A nanobody against a Bacillota acyl carrier protein

The starting design is a nanobody modelled with all three CDR loops against an acyl carrier protein from Bacillota. Structures and outcomes here are computed, so every change in binding is a prediction rather than a measurement.

Target: MDYLETVIDLISKNLEVPKEKLNAQTDIVNDLDADSLDLVEMVMNIEDEFDIQIDDDVLVNLHTIGDVARELEELDTNR

Starting nanobody: QVQLQESGGGLVQAGGSLRLSCTASGRTNAIMATGWFRQAPGKEREFVATVWVLRGRTDYADSVKGRFTISRDNAKNTVYLQMNSLKPEDTAVYYCAAGLRFVGTRVEEYDYWGQGTQVTVSS

Computed backbone of the complex, before any changes:
């Protein structure tokens, strides 16, 4: 699975941002101006899509799209 | 773009109680977490408590667990710290802090800060 592309697709739909503006270095808060509702919905959508629950300690470290993709790959491959 | 204002500090006898308030203004819909930190003279600013928007998660420093309760009133954009069974070692300036991300217990994770409110617990 291409985790980076999957995360880009989810964020593009959730925030209504063209995929062309998104890459692994995009900061979800600073570059996309996401608010708290946006972030909560993204977490819920990711957890539903992959049937996982992301630990709070992990959430604290997820700043960029690349961070999210890397963590999803680790969670998905360790099950 | 987020402003935080603390209130409710003061002088109280050991064993007493105080409730601190932190009212947010500006871009308040961007706040993911609000926390309380404290700083006693000559010491580093230390974590006290935090509450997240997600799942209502709360966390407390071990030194205050069971005595302090953090809560949030979304309608008022206000977070409260109920401090019970106060001890002289709780004496400090209490700071409200807000994070725009999922944040833990470290000072550098929080983006906006209030100016602080003094809490003094006499023996």
């Amino acid at each position: 699975m291409d985790y980076l592309e999957t995360v880009i697709d989810l964020i593009s739909k959730n925030l209504e941002v063209p995929k062309e503006k998104l890459n692994a270095q995009t900061d979800i808060v600073n570059d996309l101006d996401a608010d708290s509702l946006d972030l909560v919905e993204m977490v819920m959508n990711i957890e539903d899509e992959f049937d996982i629950q992301i630990d709070d300690d992990v959430l604290v470290n997820l700043h960029t799209i690349g961070d999210v993709a890397r963590e999803l790959e680790e969670l998905d491959t360790n099950r | 773009q987020v402003q935080l204002q603390e209130s409710g500090g003061g002088l109280v006898q050991a064993g007493g109680s105080l409730r601190l308030s932190c009212t947010a203004s500006g871009r308040t819909n961007a706040i993911m977490a609000t926390g309380w930190f404290r700083q006693a003279p000559g010491k580093e600013r230390e974590f006290v408590a935090t509450v997240w928007v997600l799942r209502g998660r709360t966390d407390y420093a071990d030194s205050v667990k069971g005595r302090f309760t953090i809560s949030r009133d979304n309608a008022k954009n206000t977070v409260y710290l109920q401090m019970n069974s106060l001890k002289p070692e709780d004496t400090a300036v209490y700071y409200c802090a807000a994070g725009l991300r999922f944040v833990g217990t470290r000072v550098e994770e929080y983006d906006y800060w209030g100016q602080g409110t003094q809490v003094t617990v006499s023996s």

Numbering runs sequentially along each chain. In CDR1, Arg27 pairs with target Asp33, Asn29 hydrogen-bonds to target Asp35 and Ser36, and Met32 rests on target Ser36 and Leu39. In CDR2, Trp52 and Leu54 cover nonpolar helical surface, while Arg55 and Arg57 meet target acids. In CDR3, Arg101 pairs with target Asp27, and Phe102 lies on target Val43 and Leu59. All mutations are in the nanobody, and each variant is built on the best design so far, the current lead.

The first variant, G104Y, weakens the modelled interaction. Gly104 only grazes target Val60, and with tyrosine there the complex has no reliable pose. A large ring may not fit where there was no side chain.

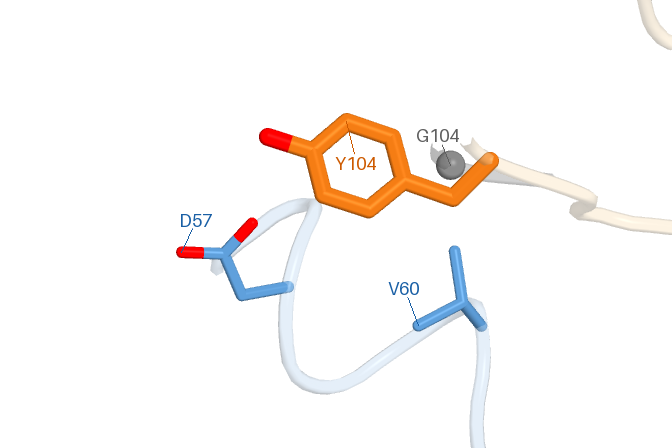
G104Y near target Asp57 and Val60, with old side chains in gray, new ones in orange and target residues in blue. Throughout, dashed lines are the polar contacts of just the one model drawn; the text counts only contacts that most of the models share.

F102R also makes the modelled interaction weaker. Phe102 sits against target Val43 and Leu59, whereas the arginine variant finds no dependable placement. This greasy patch probably offers little to a charged group.

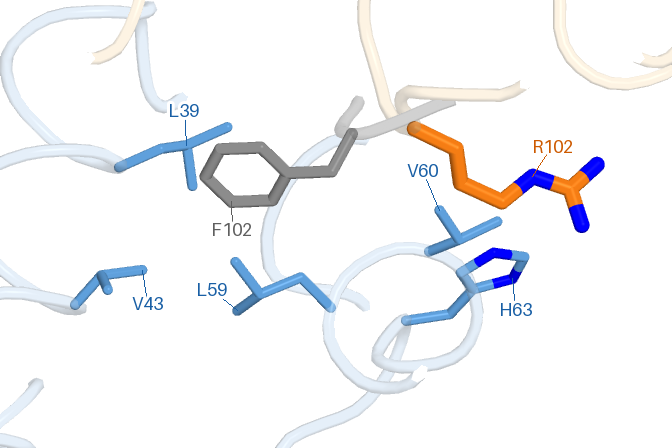
F102R, laid onto the lead's pose, near target Leu39, Val43 and Leu59.

With L100N+F102L, the modelled interaction gets stronger. Leu100 only brushed target Val29 and Leu39, while Asn100 settles against Val29. Leu102 stays nonpolar, keeping target Leu59 and exchanging Val43 for Leu39, and binder Met32 adds contact with target Asp35. Neither mutation can be credited alone, and both pass into the new lead.

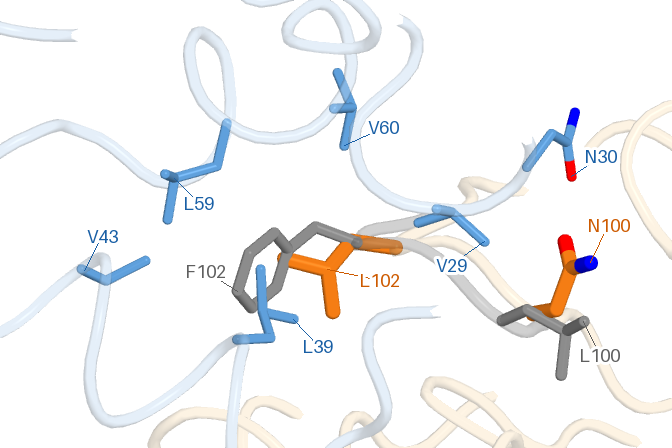
L100N+F102L near target Val29, Leu39, Val43 and Leu59.

W52R leaves the modelled interaction far weaker. Trp52 covers target Asp56, Leu59 and Val60, and without it no convincing pose emerges. This particular lead may depend on that broad packing.

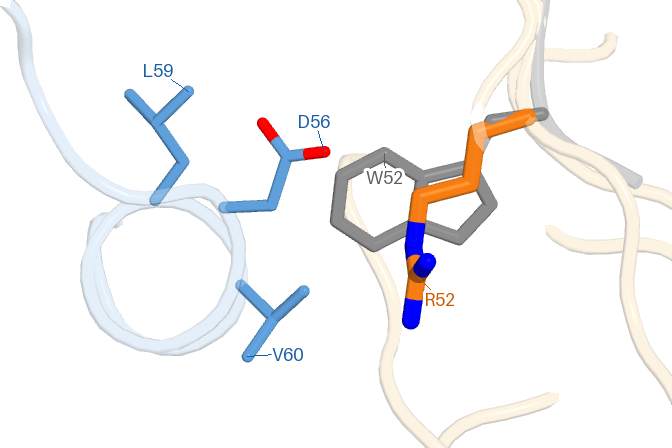
W52R beside target Asp56, Leu59 and Val60.

Next, A30K+M32L+V53L+L102F strengthens the modelled interaction. Ala30 had no lasting contact, but Lys30 forms a salt bridge with target Asp33 and a hydrogen bond to the backbone of target Ala34. Binder Leu32 keeps target Ser36 and Leu39 while giving up Asp35. The longer Leu53 reaches target Val40 as well as Ser36, and the restored Phe102 returns to target Val43 and Leu59.

Elsewhere, binder Ile31 gains a backbone hydrogen bond to target Ser36. Arg55 trades its bond to the target Ile54 backbone for packing on Gln53, and Arg57 loses a salt bridge to target Asp57. Charge pairing and fuller packing plausibly both help, though their shares cannot be separated. This variant becomes the lead.

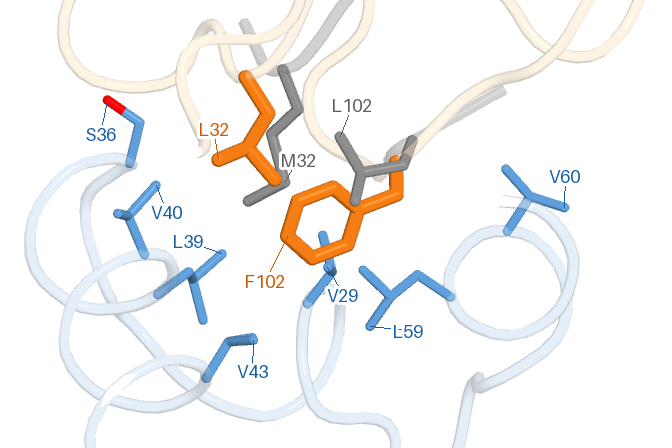
M32L and L102F, two of the mutations, near target Ser36, Leu39, Val43 and Leu59.

Under K30L+I31H, the modelled interaction weakens sharply, and the pose becomes uncertain. Leucine cannot reproduce the pairing of Lys30 with target Asp33, and histidine might disturb the backbone bond from Ile31 to target Ser36. Either could be responsible.

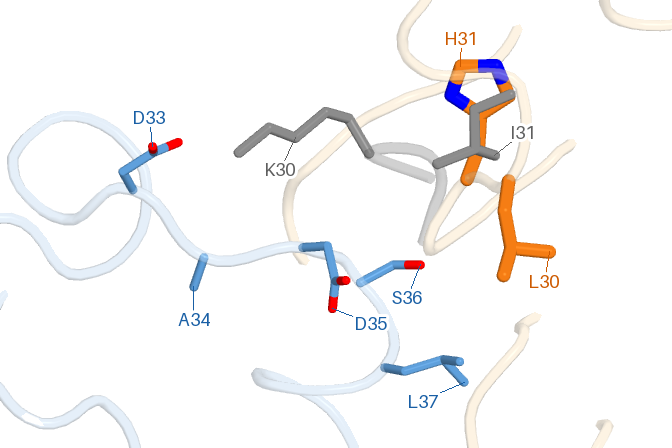
K30L+I31H, laid onto the lead's pose, near target Asp33, Ala34 and Ser36.

R57Y on its own gives a much weaker modelled interaction. Binder Arg57 both touches target Asp56 and forms a salt bridge with it, while the tyrosine variant has no trustworthy pose. A neutral ring seems a poor substitute for positive charge at this acidic edge.

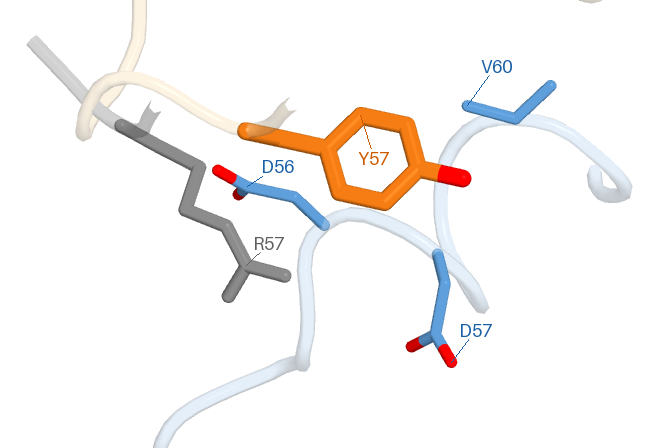
R57Y near target Asp56, Asp57 and Val60.

The combination K30L+I31V+L32I+F102Y greatly weakens the modelled interaction, leaving no settled pose. It removes the lysine facing target Asp33, reshapes two residues beside target Ser36, and adds a hydroxyl to the ring on target Val43 and Leu59. K30L has now appeared in two weakened variants, but never alone, so it remains only a suspect.

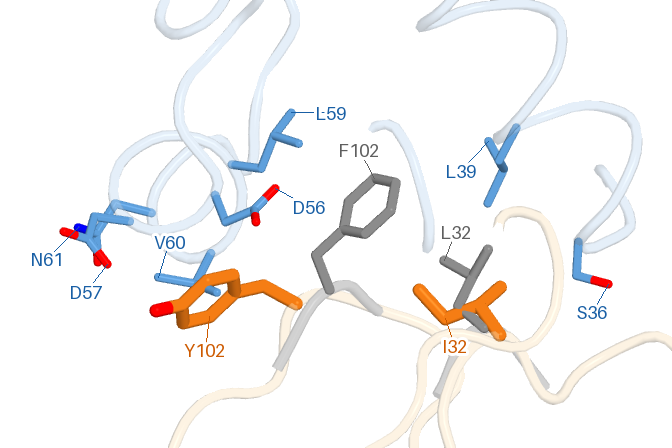
L32I and F102Y, two of the mutations, laid onto the lead's pose near target Ser36, Leu39 and Leu59.

For N29H+R55P+R57N+F102L, the modelled interaction is far weaker, and the nanobody cannot be placed with confidence. Asn29 had gripped target Asp35 and Ser36, and the two arginines had paired with target Glu47 and Asp56. Proline also restricts the CDR2 backbone. Leu102 appeared in an earlier lead, so the other mutations seem likelier causes.

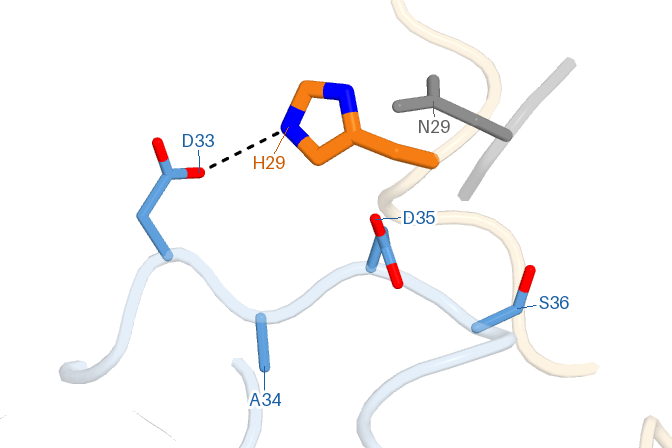
N29H, one of the mutations, beside target Asp33, Ala34, Asp35 and Ser36.

L54I weakens the modelled interaction by a wide margin. Binder Leu54 lies on target Val40, but its isomer yields no reliable pose. Isoleucine is similarly greasy and branches closer to the backbone, which suggests that shape matters here.

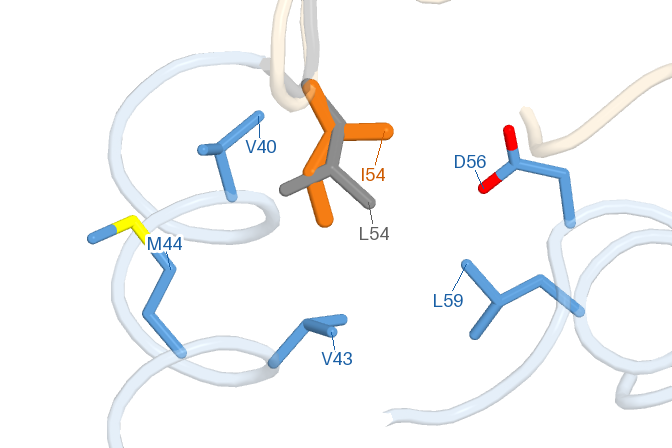
L54I near target Val40, Val43 and Met44.

After L32H, the modelled interaction is much weaker. Binder Leu32 nestles against target Ser36 and Leu39, and histidine leaves the pose unresolved. Methionine and leucine both fit here, so a rigid, polar ring probably suits the site less than an aliphatic chain.

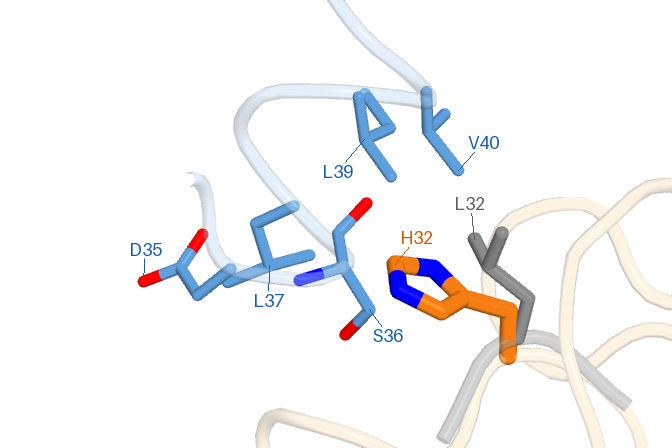
L32H, laid onto the lead's pose, near target Ser36, Leu39 and Val40.

D111N makes the modelled interaction stronger. Neither aspartate nor asparagine at this CDR3 position holds a steady contact with the target, so contacts do not explain the gain. Removing a negative charge may help against such an acidic protein. Asn111 is carried forward.

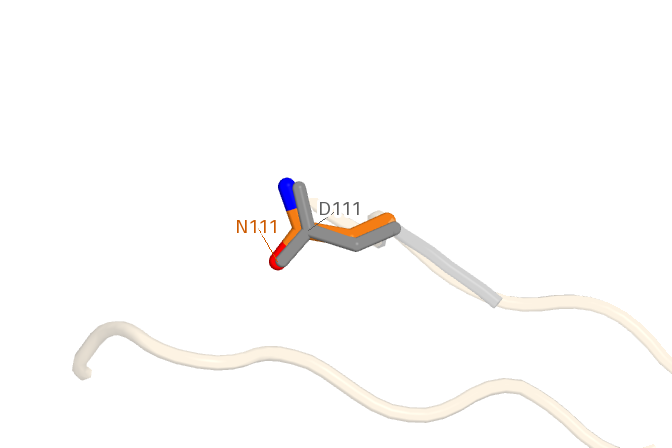
D111N, with no target residue close enough to draw.

With L53F+R55F, the modelled interaction weakens steeply and no credible pose remains. Leu53 had fitted against target Ser36 and Val40, while Arg55 paired with target Glu47 and touched Gln53. Crowding by the rings, the lost charge, or both could be the cause.

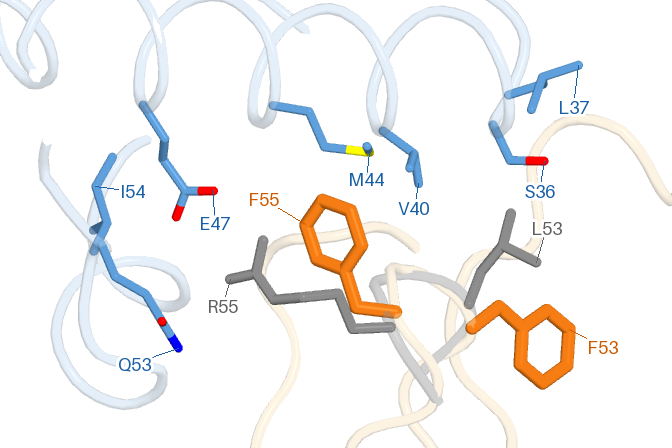
L53F+R55F, laid onto the lead's pose, near target Ser36, Val40, Glu47 and Gln53.

G104V produces a far weaker modelled interaction. Valine loses glycine's light touch on target Val60 and gains no steady partner. Binder Lys30 loses its salt bridge to target Asp33, binder Leu32 leaves target Leu39, and Trp52 leaves target Leu59. New hydrogen bonds, from Lys30 to the target backbone at Val29 and Leu32 and from Arg55 to that at Ile54, apparently do not compensate. Together with G104Y, this suggests the loop needs glycine's small size or flexibility.

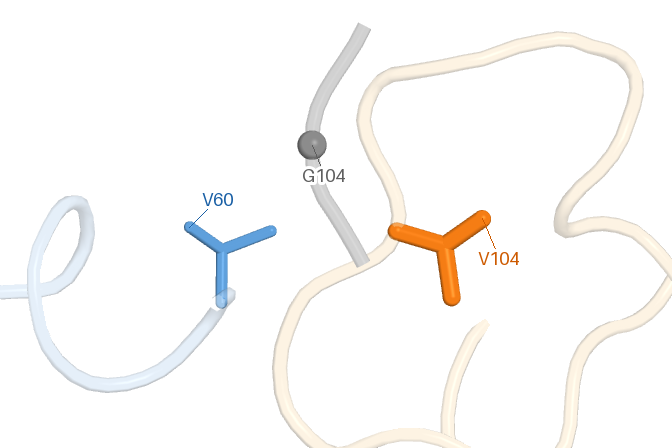
G104V beside target Val60.

W52R, now made on the current lead, strengthens the modelled interaction. Arg52 gives up tryptophan's packing on target Leu59 and Val60, but stays against Asp56 and forms a salt bridge with it. Binder Leu54 gains target Val43, Arg55 shifts from target Gln53 to Met44, and Arg57 stops packing on target Asp56 while keeping its salt bridge. Binder Asp59 also comes near target Asp56, a potentially repulsive pairing.

The same mutation was strongly unfavorable before A30K, M32L, V53L, L102F and D111N. Perhaps those changes supply enough support to make tryptophan dispensable, though which of them matters is unknown. Arg52 joins the lead.

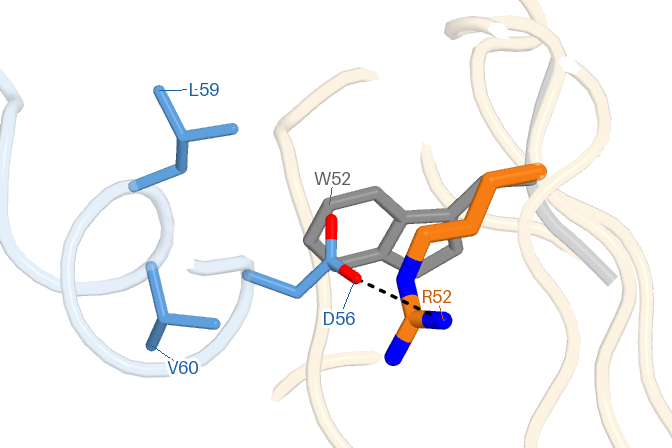
W52R on the later lead, beside target Asp56, Leu59 and Val60.

N29R+R55T+R57N+R101E makes the modelled interaction much weaker, with no dependable pose. It replaces the asparagine at target Asp35 and Ser36, removes arginines paired with target Glu47 and Asp56, and puts a negative charge where Arg101 met target Asp27. Poorer charge matching is a reasonable explanation, but no single mutation is isolated.

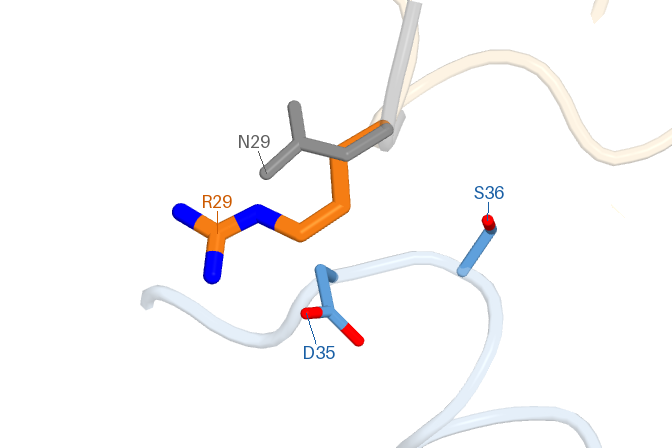
N29R, one of the mutations, laid onto the lead's pose beside target Asp35 and Ser36.

The best design overall carries A30K+M32L+W52R+V53L+L100N+D111N, with Phe102 as it began. Its modelled interaction is far stronger than the starting design's, and its interface is predicted with confidence.

Final nanobody: QVQLQESGGGLVQAGGSLRLSCTASGRTNKILATGWFRQAPGKEREFVATVRLLRGRTDYADSVKGRFTISRDNAKNTVYLQMNSLKPEDTAVYYCAAGNRFVGTRVEEYNYWGQGTQVTVSS

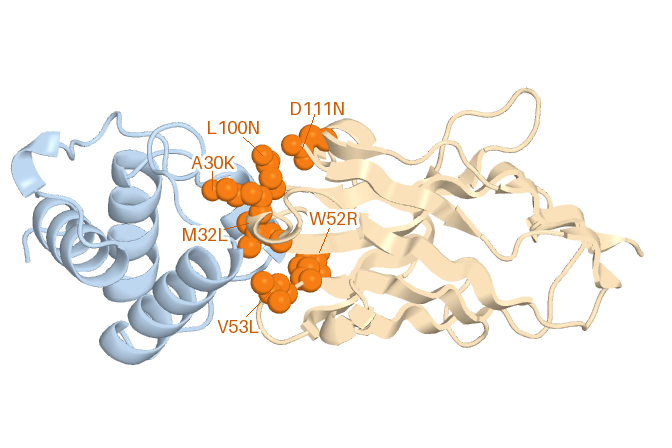
The final complex, with the target in pale blue, the nanobody in pale orange and side chains that differ from the start as orange spheres.

On this target, the predictions favor a nonpolar center ringed by positive charge. At the center, binder leucines 32, 53 and 54 and Phe102 cover target Leu37, Leu39, Val40, Val43, Met44 and Leu59. Around them, binder Lys30 meets target Asp33, Arg55 and Arg57 meet Glu47, Arg57 also meets Asp56, and Arg101 meets Asp27. Binder Asn29 and the Ile31 backbone supply hydrogen bonds at target Ser36. Arginine at binder position 52, facing target Asp56, is favored only in the later background, and neutral asparagine is preferred to aspartate at binder position 111.

The predictions argue against charge at binder position 102, a polar ring at 32, isoleucine at 54, enlarging Gly104, and removing the basic residues that face the target's acids. That last point is clearest for Arg57, since Lys30, Arg55 and Arg101 were replaced only alongside other mutations.